# A minibinder for an ESAT-6-like protein from Actinomycetes

Target sequence: MADLYVDEGELQSLSSTLSQRVDHMEAIIDNVPMTSAYLANNWEGEAARAAFNRMRMTEEALRETAEALSRARQLLDEAIRTYEETEQTVSSLWSL

Starting binder: DEEEEEEEILEELREAHRKFLKKKATVQRMLEKLADGASPEAVREFIKALDELSELLEEIQSLLERLARLARRRRRRRRRR

Predicted starting complex, target first:
């Protein structure tokens, strides 16, 4: 009924999944500005300029997102490492 | 009708951008909660939010590619009689 403990195997699986999602997002994030710049240089008119301006603001948000994803990956990796080190330390104490 | 297609794509792009910015704000708030503790439940919810954000980015990219194809067709057709 109550699941009171952190499952290290589950956290490692989630970390792998998170890393895959971060890599996927970073690839998309790199593509959007390139396509947007193509449009800005090859598409005429007021509508094109309005679209380009919106995309510039989106590009800033994309970079902020990429930085947040990198931090999330780091936080989860550190949490897993701390768990592993704690378990190893306890095992070493029993050996004394 | 390229003008109608263009207008439709631009409207969809505006909506996708709005949704992206809203979802990005949600994702950043969830990241702050992960910094306070990375329980499996919190991580699963964060990953789900990332998947939703990724879908919005893929939609934006697809819309931009449609606009690029339309722009290329217009340039070829400007060779007129």

All structures and binding effects described here are predicted by computation, and none is an experimental result.

## Around the target's W43

In the binder's first helix, E6 hydrogen-bonds to target W43 and L10 packs against target W43 and A47, while A38 in the binder's loop only grazes the target. What does E6G/L10M/A38G do?

Predicted binding is weaker, so the starting design remains the running best. G6 loses the hydrogen bond and M10 shifts to target A47 and A51. Loosening the hold on the tryptophan may be costly, and glycine can also destabilize a helix.

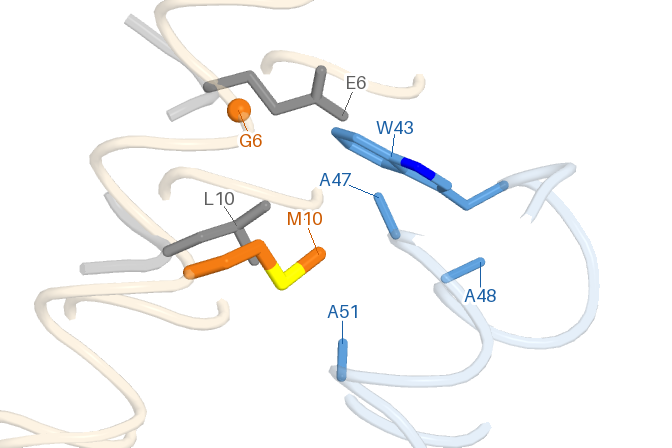
L10M and E6G near target W43, A47, A48 and A51, with old side chains gray, new ones orange and target residues blue. Dashes in these pictures mark polar contacts in a single prediction; the discussion ignores those that don't recur across predictions.

On the binder's second helix, L67 touches target L39 and W43, and A68 touches target Y38. How does A38Q/L67M/A68V compare, with its additional swap in the loop?

It scores above the start and becomes the running best. Q38 reaches target A79, M67 keeps leucine's partners, and V68 adds target L39. Fuller coverage of these hydrophobic residues probably helps, though no single swap can be credited.

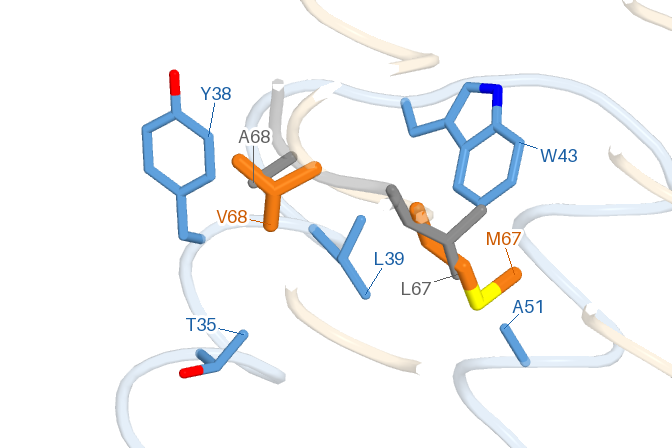
L67M and A68V beside target Y38, L39 and W43.

## The middle of the interface

Binder F20 rests on target L62, binder L57 on target M25, I28 and L62, and binder I60 on target M55. What follows from F20A/L57F/I60E?

Predicted affinity is far lower. A20 makes no lasting contact, F57 trades target I28 for T58 and A61, and E60 hydrogen-bonds to target T58. One polar bond probably cannot repay removing a ring and putting a charge in a greasy area.

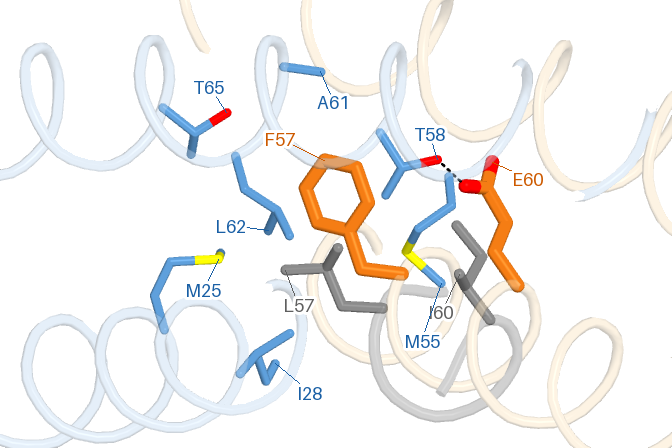
L57F and I60E among target M25, I28, M55, T58 and L62.

Binder E6 lies against target W43 and A47, binder L13 against target R54, and binder F20 against target L62. Where does E6R/L13K/F20Q rank?

It scores far below the running best, and no reliable binding pose emerges. Lysine could be repelled by target R54, and glutamine is a poor partner for leucine, but these explanations are tentative.

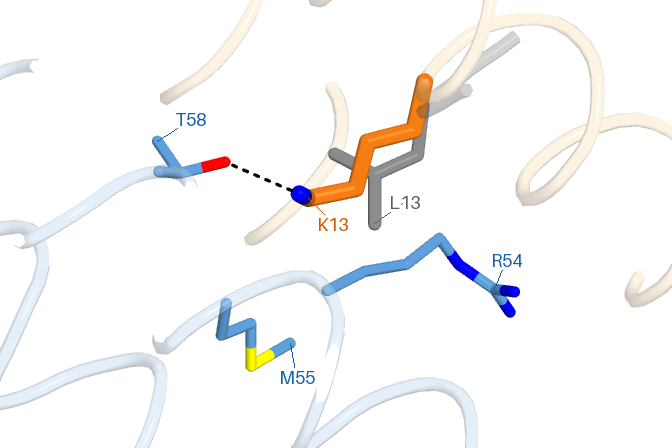
L13K near target R54, M55 and T58.

Binder K24 touches target A61 and forms a salt bridge with target E64. Further along the first helix, V27 has no stable contact and L34 just brushes target L75. What is the effect of K24Y/V27F/L34M?

This design is expected to enhance affinity, and all three swaps carry forward. Y24 keeps target A61 and hydrogen-bonds to E64, F27 covers target T65, A68 and L69, and M34 reaches target A72. The larger side chains appear to fill unused space, especially over the small alanines.

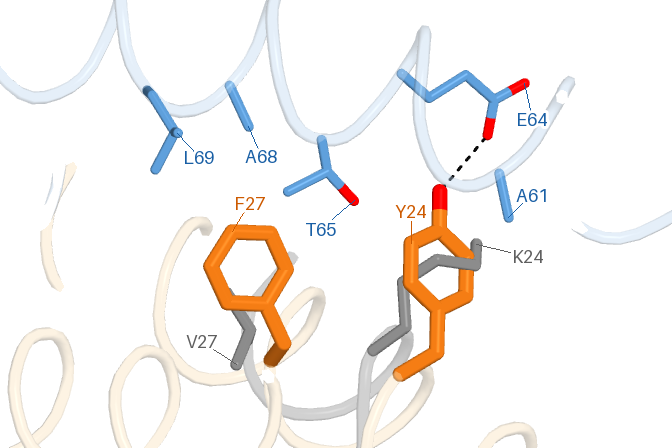
K24Y and V27F along target A61, E64, T65, A68 and L69.

## The binder's second helix

Binder V43 contacts target L14 and L76, binder F46 contacts target L18 and A72, and binder E58 hydrogen-bonds to target H24 while touching I28. How does V43Y/F46I/E58Y fare?

Predicted binding is much weaker, with no dependable pose. Tyrosine may crowd the space valine occupied, while isoleucine may not reproduce the fit of a flat ring.

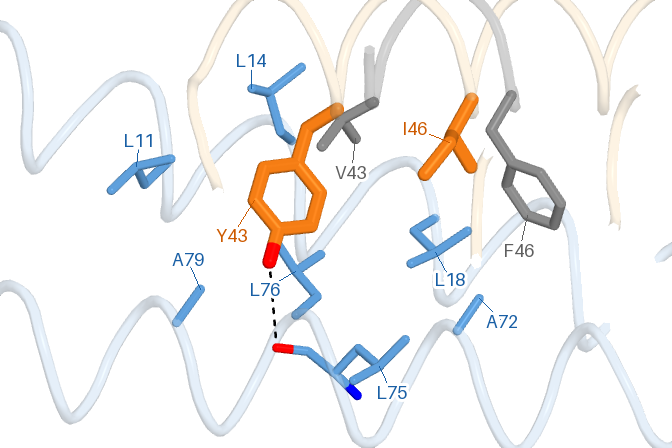
V43Y and F46I near target L14, L18, A72 and L76.

Binder L64 sits among target V32, T35, L39 and F52, binder V68 touches target Y38 and L39, and binder R78 pairs with target E44. What happens with L64I/V68A/R78P?

The design scores well below the running best. I64 contacts only target T35 and M55, A68 hardly reaches its neighbors, and P78 loses the salt bridge. Thinner packing is a likely cause, and proline may also disrupt the helix.

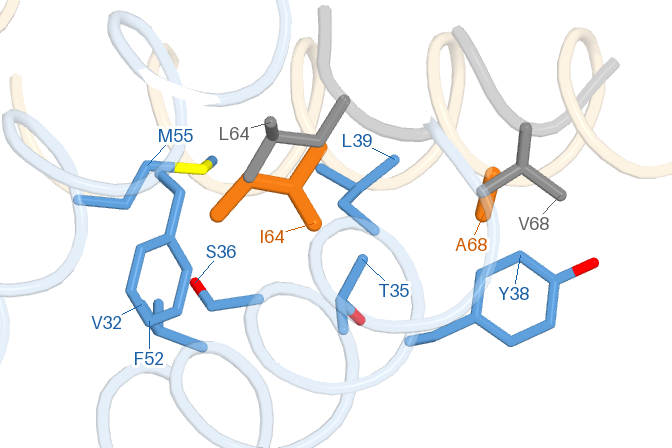
L64I and V68A near target V32, T35, Y38, L39 and F52.

Binder F46 meets target L18 and A72, binder L50 nestles among target R21, V22, M25 and L69, and binder M67 meets target L39, W43 and F52. What does F46L/L50R/M67L bring?

It is expected to reduce affinity sharply, and its placement on the target is uncertain. R50 is a plausible cause, since it would put a positive charge in a mostly hydrophobic pocket next to target R21.

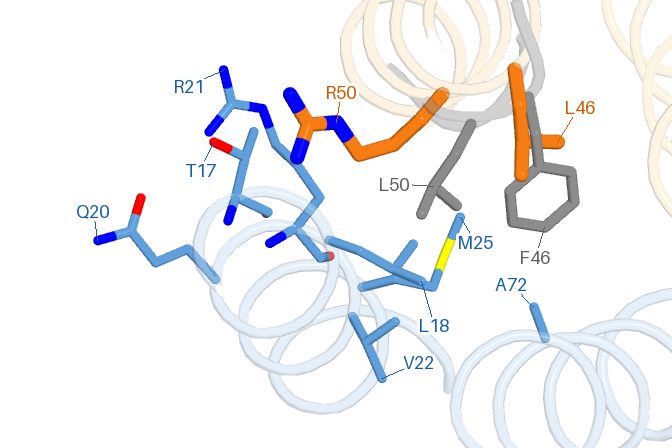
L50R and F46L, overlaid on the earlier design's pose, near target L18, R21, V22, M25 and A72.

## Opposite the target's A61 and E64

Binder Y24 touches target A61 and hydrogen-bonds to E64. Binder V43 lies on target L14 and L76, and binder F46 on target L18 and A72. How does Y24W/V43M/F46W compare?

Predicted affinity falls a long way. The binder shifts position: W24 rests on target E64 and T65 without the hydrogen bond, M43 loses target L76, and F27 leaves target T65 and A68. W46 keeps its partners, but the combined bulk may force the move.

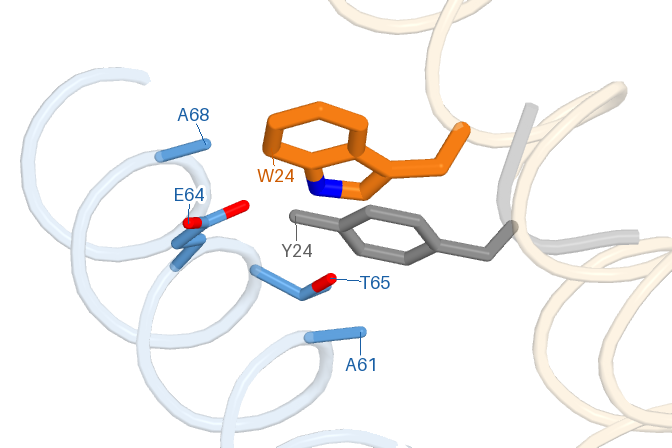
Y24W beside target A61, E64, T65 and A68.

Besides Y24's contacts with target A61 and E64, the binder has R44 pairing with target E10 and touching L14, and R74 lying on target W43. What comes of Y24A/R44L/R74I?

Predicted binding is far weaker. A24 and I74 have no persistent contacts, and L44 keeps only target L14. Losing polar links to two target glutamates probably contributes.

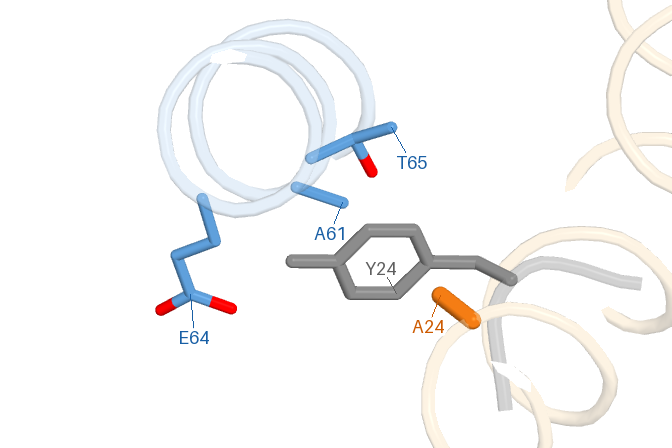
Y24A facing target A61, E64 and T65.

With Y24 still on target A61 and E64, binder A35 only skims target L75, and binder Q38 touches target L75 and A79. Where does Y24H/A35E/Q38A land?

Predicted affinity is higher, making this the running best. H24 hydrogen-bonds to both target E64 and the backbone of A61. E35 packs against target R71 and L75 and forms a salt bridge with the arginine. These well-matched polar pairs seem to outweigh the lighter contact at A38.

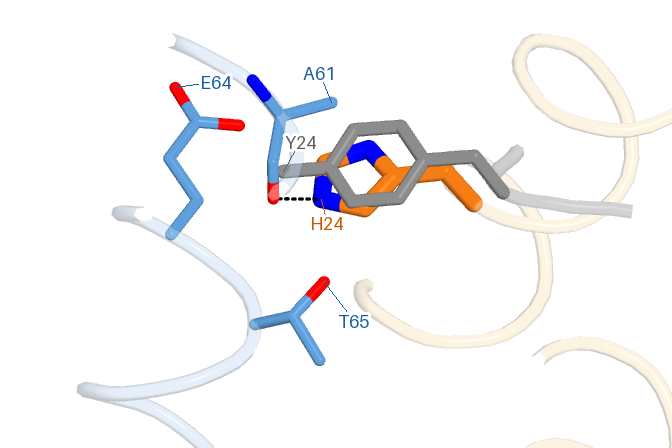
Y24H facing target A61, E64 and T65.

## Along both binder helices

Binder F27 covers target T65 and A68, binder P40 touches target V6 and E10, and binder M67 touches target L39, W43 and F52. What is the result of F27L/P40V/M67L?

Predicted binding is essentially unchanged, and the running best stays. L27 makes only faint contact and L67 loses target F52, while V40 meets target D7, E10 and L11. Gains and losses may cancel.

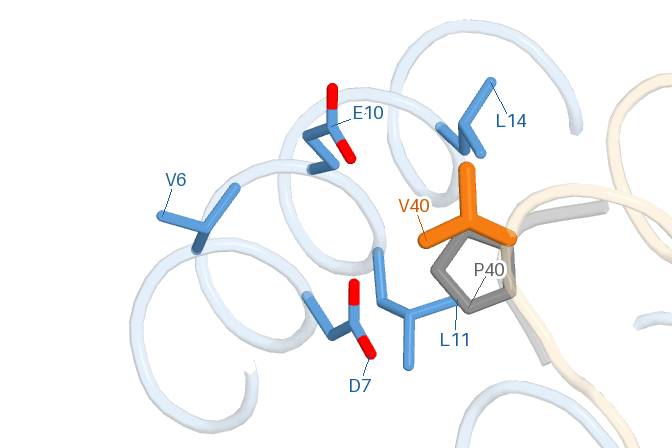
P40V near target V6, D7, E10 and L11.

Binder F27 lies over target T65 and A68, V43 over target L14 and L76, and L50 amid target R21, V22, M25 and L69. How does F27V/V43M/L50W rank?

It scores far below the running best. V27 loses its contacts and M43 retains only target L76. W50 gains target T65 and a hydrogen bond to the backbone of R21 but loses V22, suggesting that it fits the pocket less well than leucine.

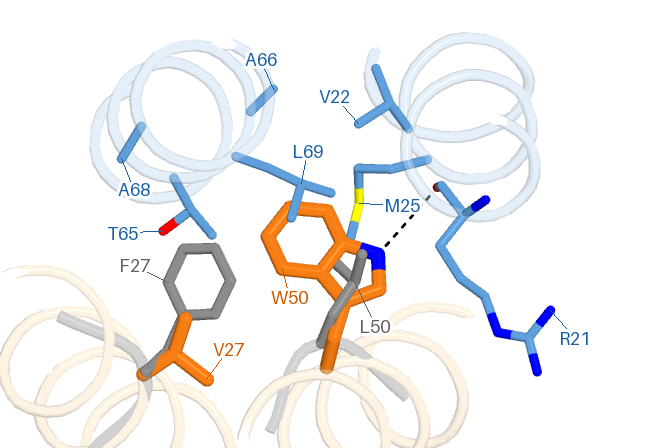
L50W and F27V near target R21, V22, M25, T65, A68 and L69.

Binder A38 lightly touches target L11, L75, L76 and A79, binder L53 grazes target M25 and T65, and binder I60 rests on target V32. What does A38G/L53I/I60F do?

The swaps are expected to reduce affinity greatly. G38 loses contact, yet I53 packs against target M25 and F60 adds target M55. Those local gains do not explain the outcome, though binder H24 loses its hydrogen bond to target E64, perhaps because the ring disturbs the fit.

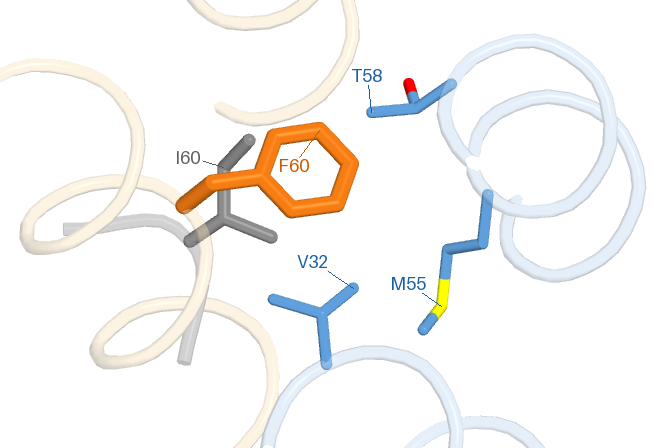
I60F near target V32, M55 and T58.

Binder R14 sits close to the like-charged target R54, binder L31 touches target A68, R71 and A72, and binder I60 touches target V32. What follows from R14K/L31F/I60M?

Predicted affinity is about the same, so these swaps are not kept. K14 packs against target R54 but is still positive, F31 keeps leucine's partners, and M60 moves to target M55. Similar chemistry probably accounts for the tie.

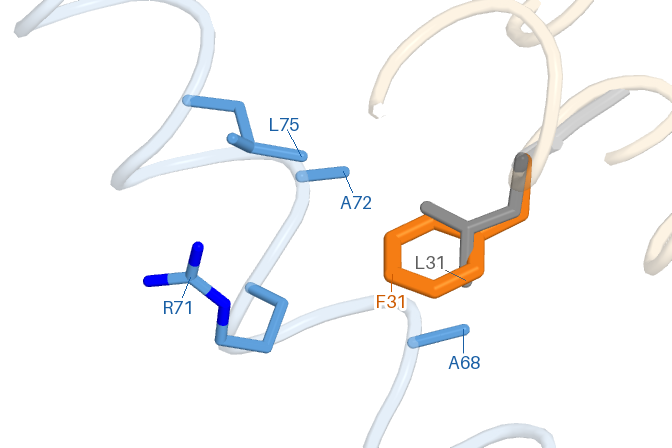
L31F over target A68, R71 and A72.

Binder H24 bonds to target A61 and E64, binder E35 pairs with target R71 and touches L75, and binder L50 contacts target R21, V22, M25 and L69. How does H24A/E35K/L50I fare?

Predicted binding is much weaker. A24 loses both hydrogen bonds, K35 gives up the salt bridge, and I50 misses target V22. Each loss could contribute.

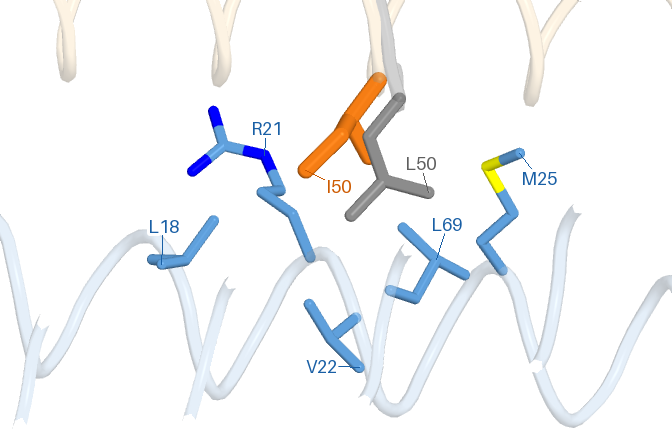
L50I among target R21, V22, M25 and L69.

## The whole interface

The best design overall comes from the Y24H/A35E/Q38A step and scores far above the start. It carries K24H/V27F/L34M/A35E/L67M/A68V, and its pose is predicted with confidence.

Final binder: DEEEEEEEILEELREAHRKFLKKHATFQRMLEKMEDGASPEAVREFIKALDELSELLEEIQSLLERMVRLARRRRRRRRRR

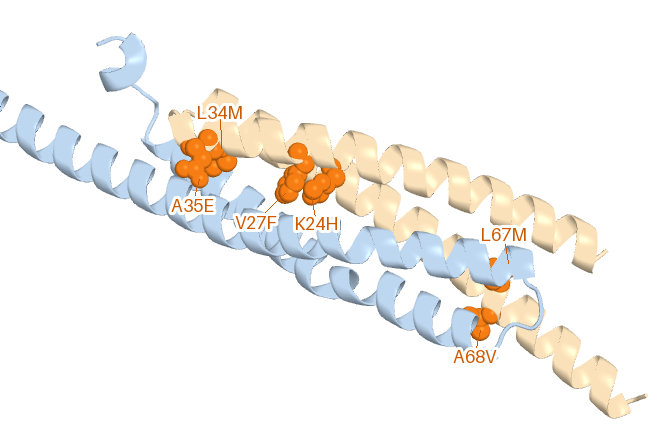
The final complex, with the target pale blue, the binder pale orange and side chains that differ from the start as orange spheres.

What does this target want from a binder? Because swaps came in groups, the lessons for individual positions are inferences. The predictions favor closely fitted hydrophobic side chains along both binder helices: F20 and L57 against target L62, V43 and F46 against target L14 and L18, L50 in the pocket by target V22, and L64 and V68 around target L39. F27 and M34 extend this surface over target A68 and A72. Binder positions 27, 31, 40, 60 and 67 allow some nonpolar alternatives.

The predictions also favor matched polar partners, with binder H24 at target E64, binder E35 at target R71, binder R44 at target E10 and binder E6 at target W43. They disfavor designs that strip away these links, put charges at binder positions 50 or 60, add bulk at 43, 46 or 50, replace leucine with isoleucine at 50 or 64, or introduce glycine at 38.